Student: The target is an Ig-like domain-containing protein from Mycobacterium: MHVAALFVAGSATLAGSAINATQIPTTSYDVDQIPMWLTVPVVLVVHAPSGGDYDPQIFVVCKDPGGERRGALRSSWDWPDEDGKPSKYRCFTYDLSFAIESEGEYTIGAYYDAEATDQVATPIPLAIRLAGPRLPGNNGLGTGSI
The starting minibinder is: MLKEIFKGGYIPLGEILDVPYKDNVIKLFPYEENDELVADLRFPSGKLNIYFFPKDISLEYFIEDVERAIKKYA

Tutor: Every structure and every effect on binding here is computed, with nothing measured in a laboratory.

Student: The first trial is Lys72Ser, in the binder's second helix. Lys72 packs against and hydrogen-bonds to target Thr93, and forms a salt bridge with target Asp95. In which direction does the mutation push predicted binding?

Tutor: Sharply downward. The binder has no reliable placement, probably because serine lacks lysine's reach and charge. The starting design remains the baseline, the best so far, on which each mutation is made.

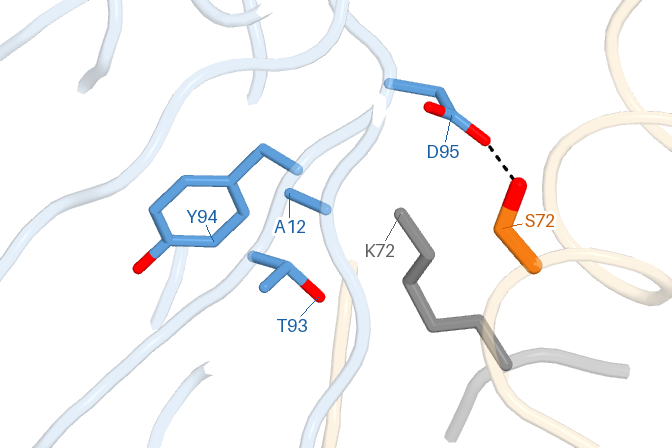
Lys72Ser, with the old side chain gray, the new one orange, and target Ala12, Thr93, Tyr94 and Asp95 blue. Each close-up shows one of several predicted models, with close polar atoms joined by dashes; the description keeps to bonds found in a majority of the models.

Student: Arg68, in the same helix, rests against target Asp95. Does Arg68Lys raise predicted binding?

Tutor: It doesn't; it lowers it greatly, and the docking becomes uncertain. Lysine keeps the charge, so arginine's length or flat guanidinium group may be what matters.

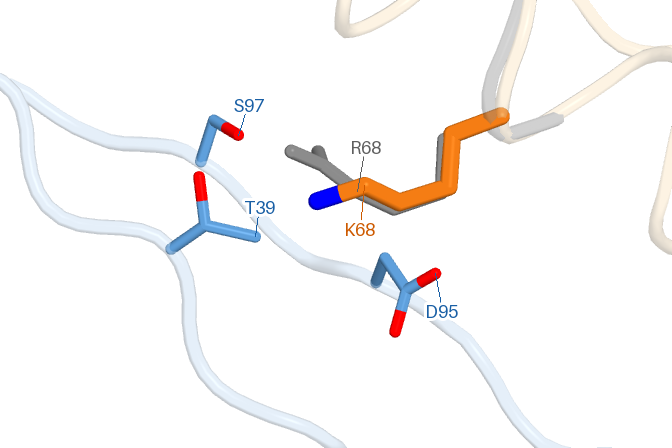
Arg68Lys with target Thr39, Asp95 and Ser97.

Student: Asn49, on the binder's fourth strand, only brushes target Arg74 and Ser75. Does Asn49His hurt predicted binding?

Tutor: No, it is essentially unchanged. Histidine grazes Arg74, while binder Lys47 and Leu48 lose their hydrogen bonds to target Ser75 and Ser76, which seem to contribute little here. Asn49 stays.

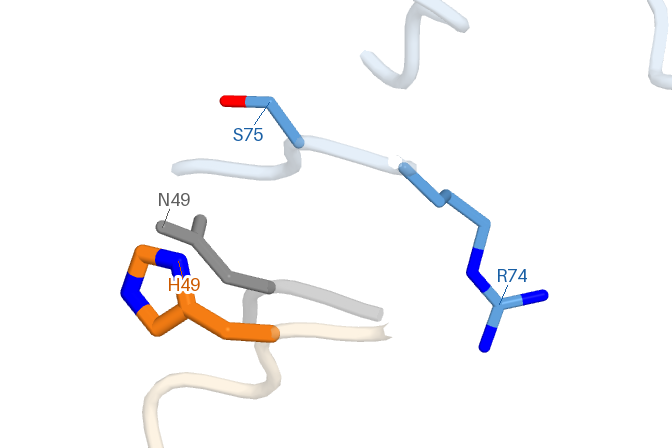
Asn49His with target Arg74 and Ser75.

Student: Characterise the predicted outcome of Arg68His, again replacing the arginine that lies against target Asp95.

Tutor: Severely impaired binding, with no dependable pose. Histidine is shorter and mostly neutral, so it probably cannot stand in for arginine beside an acid.

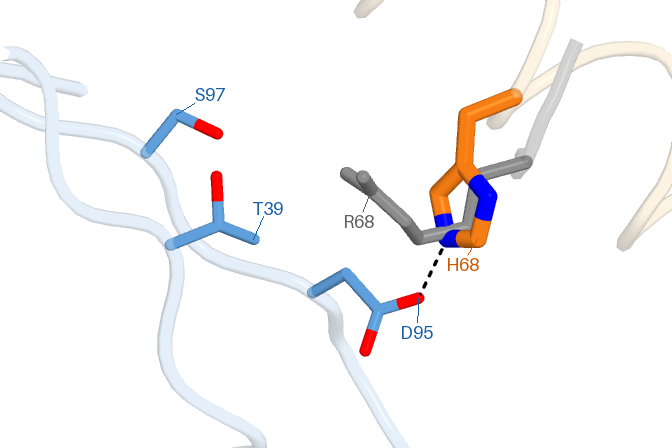
Arg68His with target Thr39, Asp95 and Ser97.

Student: Lys72Gln replaces the lysine bonded to target Thr93 and Asp95. Which way does modelled binding move?

Tutor: Downward, and no clear bound arrangement emerges. Glutamine can hydrogen-bond but cannot form the salt bridge, which may explain the loss.

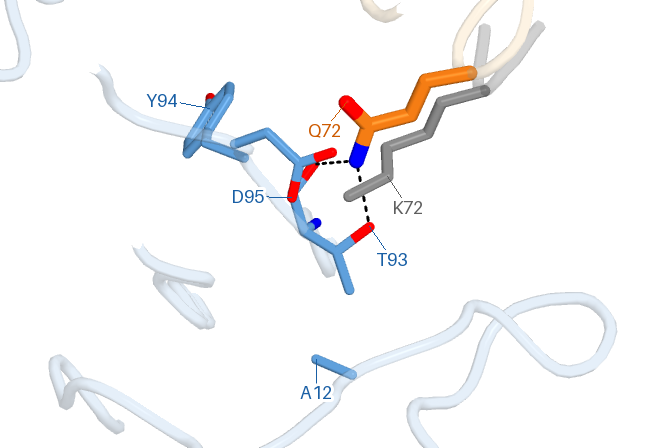
Lys72Gln with target Ala12, Thr93, Tyr94 and Asp95.

Student: Tyr51, on the binder's fourth strand, leans on target Leu73. Say whether Tyr51Trp raises predicted binding.

Tutor: It doesn't; it lowers it. The placement is too uncertain to read contacts from, but the larger ring may be hard to accommodate.

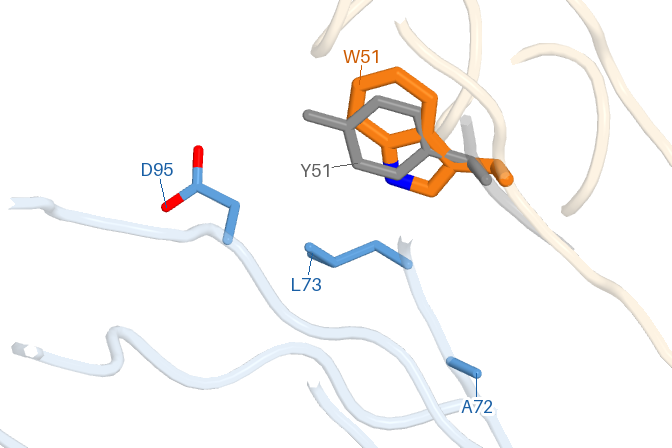
Tyr51Trp with target Ala72, Leu73 and Asp95.

Student: On that strand, Leu48 shares a backbone hydrogen bond with target Ser76. Does Leu48Gln hurt predicted binding?

Tutor: No, it helps greatly, and Leu48Gln enters the baseline. Gln48 loses that bond and only skims target Arg74. Elsewhere, binder Tyr31 hydrogen-bonds to target Glu115, binder Glu33 comes near that same negative charge, and binder Asn34 meets target Arg69. These mixed changes don't clearly explain so large a gain.

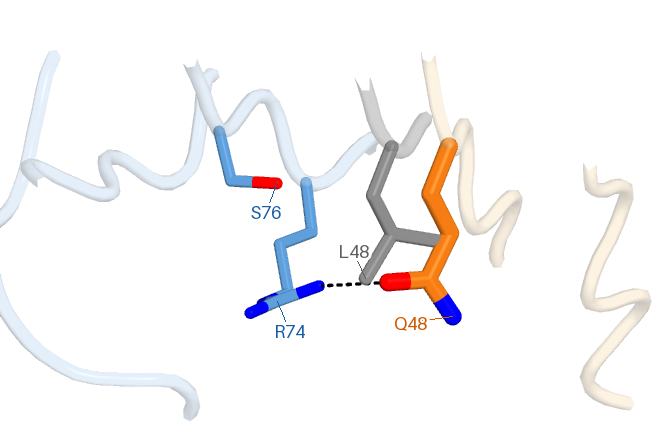
Leu48Gln with target Arg74 and Ser76.

Student: Phe52, further along the strand, touches target Phe59, Ala72 and Leu73 and pairs with Ala72's backbone. What is the predicted outcome of Phe52Tyr?

Tutor: Impaired binding, so Phe52 stays. Tyrosine makes the same contacts, which leaves the cost of its hydroxyl unexplained.

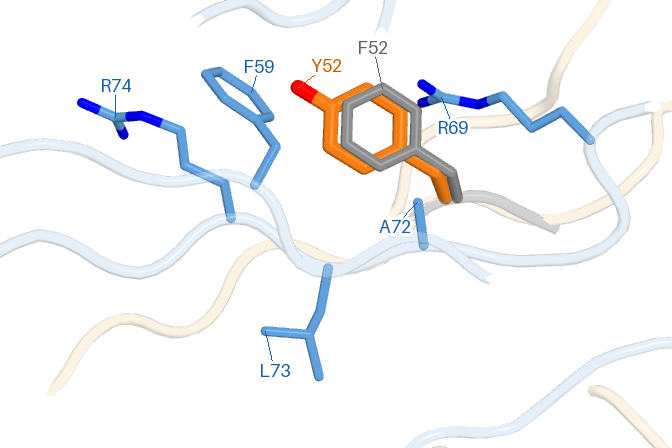
Phe52Tyr with target Phe59, Ala72 and Leu73.

Student: Binder Lys72 now hydrogen-bonds to both the backbone and side chain of target Thr93, and still bridges to Asp95. In which direction does Lys72Asn push computed binding?

Tutor: Downward. Asn72 hydrogen-bonds to Asp95, and the binder shifts: Gln48 and Asn49 bond to target Ser76 and Ser75, while binder Tyr31, Glu33 and Asn34 lose their contacts. A short, neutral amide seems a poor substitute for the long, charged lysine.

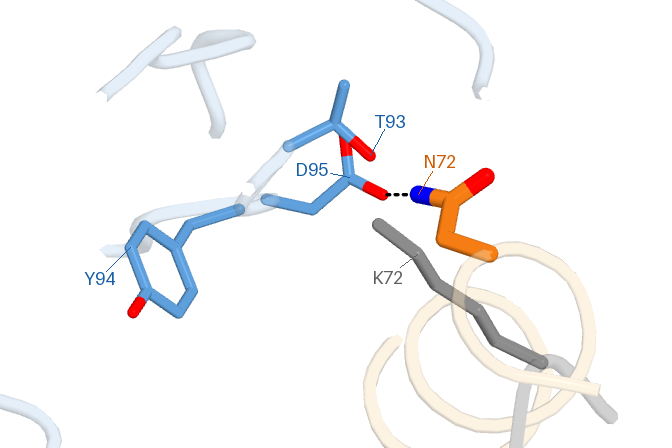
Lys72Asn with target Thr93, Tyr94 and Asp95.

Student: Lys72Leu replaces that same partner of target Thr93 and Asp95. Does it raise predicted binding?

Tutor: It doesn't; it lowers it steeply, leaving no trustworthy pose. Leucine offers hydrocarbon alone, again suggesting that lysine's charged tip matters.

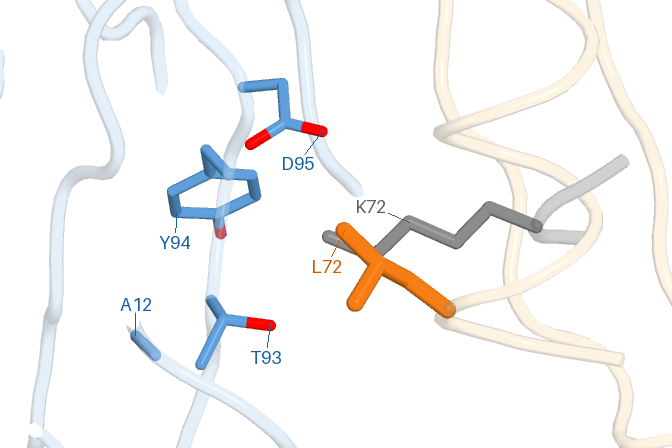
Lys72Leu with target Ala12, Thr93, Tyr94 and Asp95.

Student: Lys47, on the binder's fourth strand, has no consistent target contact in this baseline. Does Lys47Leu hurt modelled binding?

Tutor: No, it helps a great deal, making the baseline Lys47Leu + Leu48Gln. Leu47 lightly touches target Ser75, Ser76, Trp77, Arg90 and Phe92. Binder Gln48 gains backbone pairing and another hydrogen bond with Ser76, and binder Asn49 bonds to Ser75, while the contacts of binder Tyr31, Glu33 and Asn34 disappear. Leucine plausibly suits the aromatic neighbours and avoids repelling Arg90, letting the strand settle.

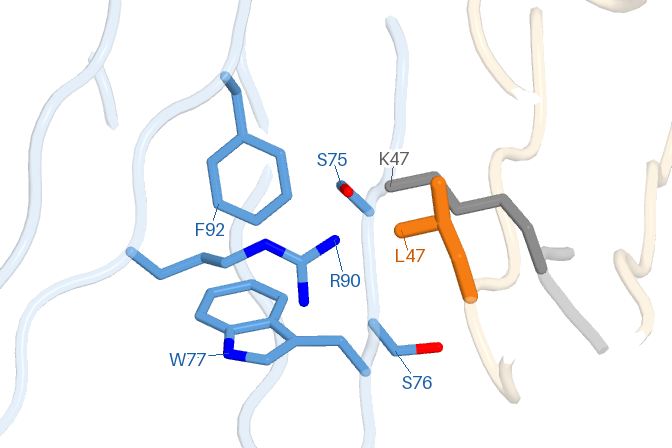
Lys47Leu with target Ser75, Ser76, Trp77, Arg90 and Phe92.

Student: Asp65, in the binder's second helix, hydrogen-bonds to target Trp37 and Ser97. Characterise the predicted outcome of Asp65Trp.

Tutor: Greatly impaired binding. Trp65 bonds to Ser97 and lies against target Asp95, which gains a salt bridge with binder Arg68. But the bond to Trp37 goes, binder Phe53 and Ile57 lose their packing on that ring, and binder Phe52 loses its backbone bond to target Ala72. The bulk probably pries this region apart.

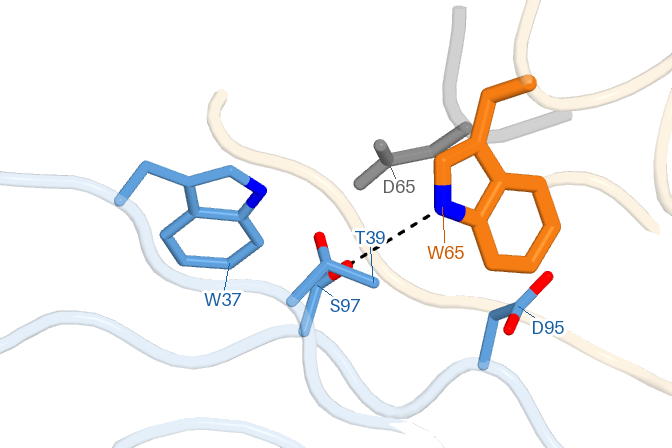
Asp65Trp with target Trp37, Thr39, Asp95 and Ser97.

Student: Phe52Tyr comes up on this baseline too, where Phe52 contacts target Ala72 and Leu73 and retains its backbone bond. Which way does predicted binding go?

Tutor: Nowhere; it stays about level, and the contacts are the same. The hydroxyl's earlier cost apparently depends on the surrounding design. Phe52 is retained.

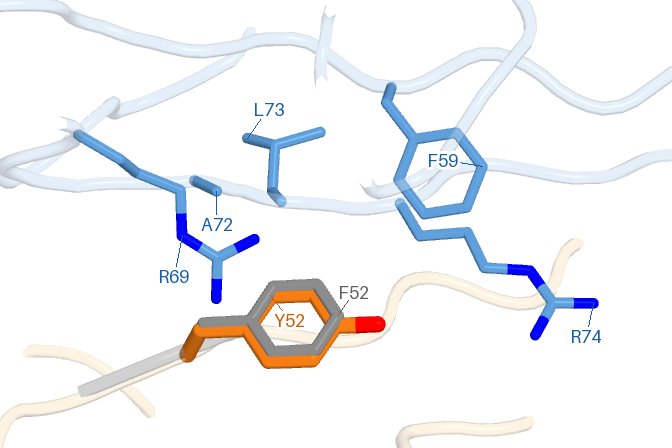
Phe52Tyr with target Phe59, Ala72 and Leu73.

Student: Say whether Phe52Val, at that same contact with target Ala72 and Leu73, raises expected binding.

Tutor: It doesn't; it lowers it sharply. Valine keeps the backbone bond but loses the packing. Binder Asp65 also loses its bond to target Trp37, although binder Arg68 gains a salt bridge with target Asp95. Valine is probably too small to fill the ring's place.

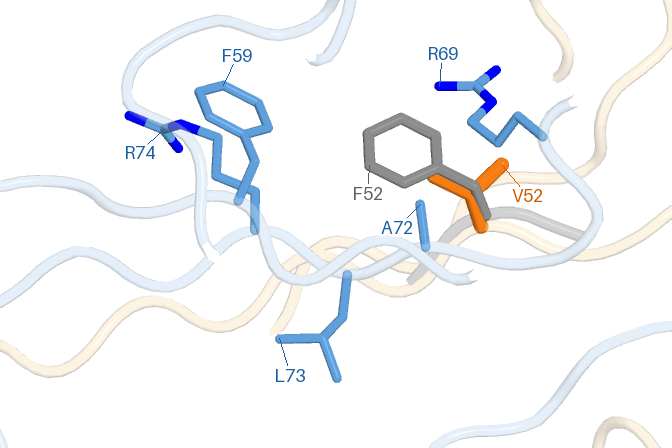
Phe52Val with target Phe59, Ala72 and Leu73.

Student: Tyr51Met replaces the binder ring resting on target Leu73. Does it hurt predicted binding?

Tutor: No, it is essentially unchanged. Met51 just grazes target Ala72, and binder Lys72 gains a bond to target Thr93's backbone. The ring seems dispensable, with a flexible chain fitting more easily than tryptophan. Tyr51 stays.

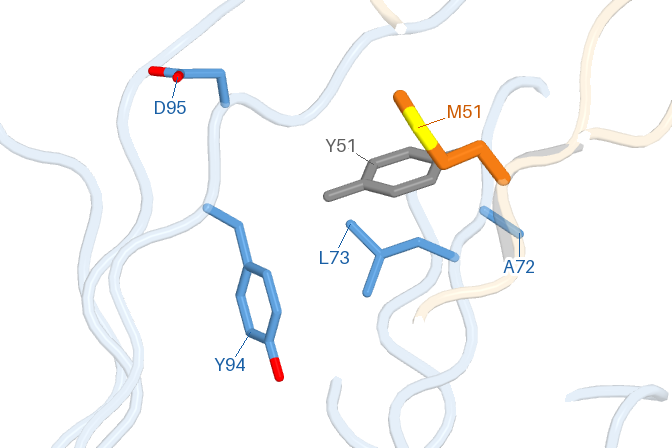
Tyr51Met with target Ala72, Leu73, Tyr94 and Asp95.

Student: Tyr73, in the binder's second helix, sits against target Leu14 and hydrogen-bonds to target Thr93's backbone. How would you characterise Tyr73Ile?

Tutor: Predicted binding is about unchanged, so the baseline stands. Ile73 only brushes those residues, while binder Lys72 trades a hydrogen bond to Thr93 for packing against target Tyr94 and Asp95. Tyrosine's hydrogen bond appears unnecessary.

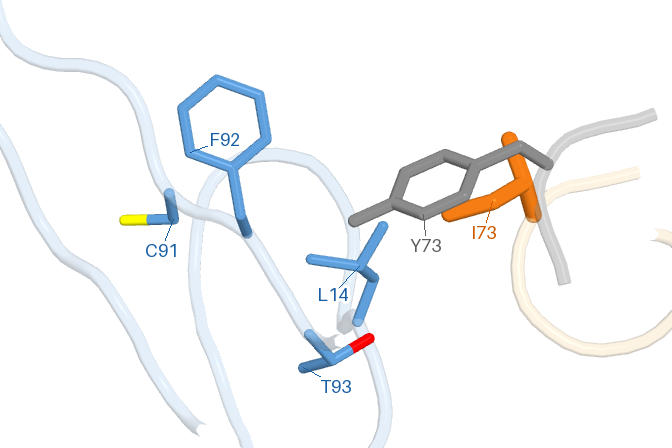
Tyr73Ile with target Leu14, Cys91, Phe92 and Thr93.

Student: Pro54, on the binder's fourth strand, lies against target Trp37. In which direction does Pro54Glu push modelled binding?

Tutor: Far downward. Glu54 makes a backbone hydrogen bond with target Asp78 but no longer packs against Trp37. Proline's rigid, nonpolar ring likely suits the tryptophan better than a flexible acid does.

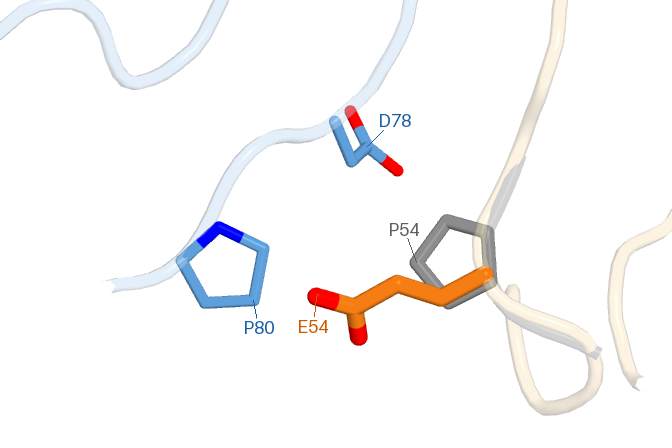
Pro54Glu, with the old binder laid onto the new pose, beside target Asp78 and Pro80.

Student: Tyr73Phe removes the hydroxyl from the binder residue contacting target Leu14 and Thr93. Does it raise predicted binding?

Tutor: It does, and it joins the baseline. Phe73 nestles against target Leu14 and Tyr94, and binder Lys72 bonds to Thr93's backbone instead of its side chain. Since isoleucine merely holds level, the benefit probably comes from aromatic packing without a hydroxyl to accommodate.

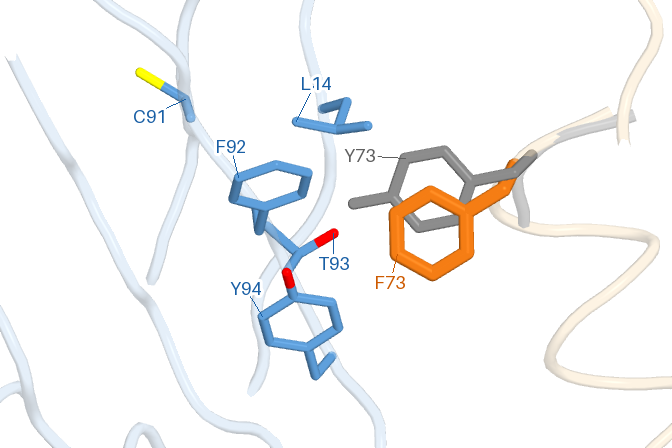
Tyr73Phe with target Leu14, Phe92, Thr93 and Tyr94.

Student: Which design is best overall?

Tutor: Lys47Leu + Leu48Gln + Tyr73Phe, which has a confidently modelled interface and is predicted to bind far better than the start: MLKEIFKGGYIPLGEILDVPYKDNVIKLFPYEENDELVADLRFPSGLQNIYFFPKDISLEYFIEDVERAIKKFA

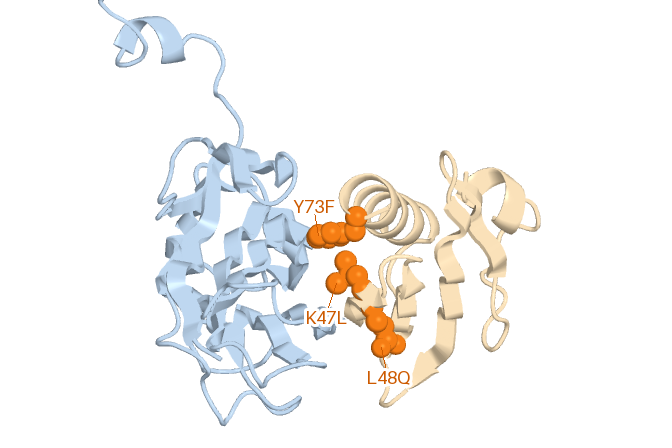
The whole final complex, with the target pale blue, the binder pale orange and the side chains that differ from the start as orange spheres.

Student: What does this target want from a binder?

Tutor: The predictions favor a strand paired along the target's own, with binder Gln48, Ile50 and Phe52 bonding to the backbones of target Ser76, Arg74 and Ala72. On that binder strand they prefer leucine to lysine at 47, glutamine to leucine at 48, and an aromatic ring at 52, where phenylalanine is safer than tyrosine. Position 49 tolerates histidine, and 51 tolerates methionine.

Target Trp37 is surrounded by binder Phe53, Pro54, Ile57 and Tyr61 and hydrogen-bonded by binder Asp65, so nonpolar packing beside a small polar partner appears to suit it. Of these, only 54 and 65 are varied here, and the salt bridge from binder Glu36 to target Arg69 is also untested. Along the binder's helix, the predictions favor arginine at 68 and lysine at 72 facing target Asp95, with phenylalanine at 73 against target Leu14 and Tyr94.

They disfavor tryptophan at binder positions 51 and 65, a small side chain like valine at 52, glutamate at 54 and a neutral residue at 72. At 68, even keeping the charge with lysine is predicted to cost much of the binding.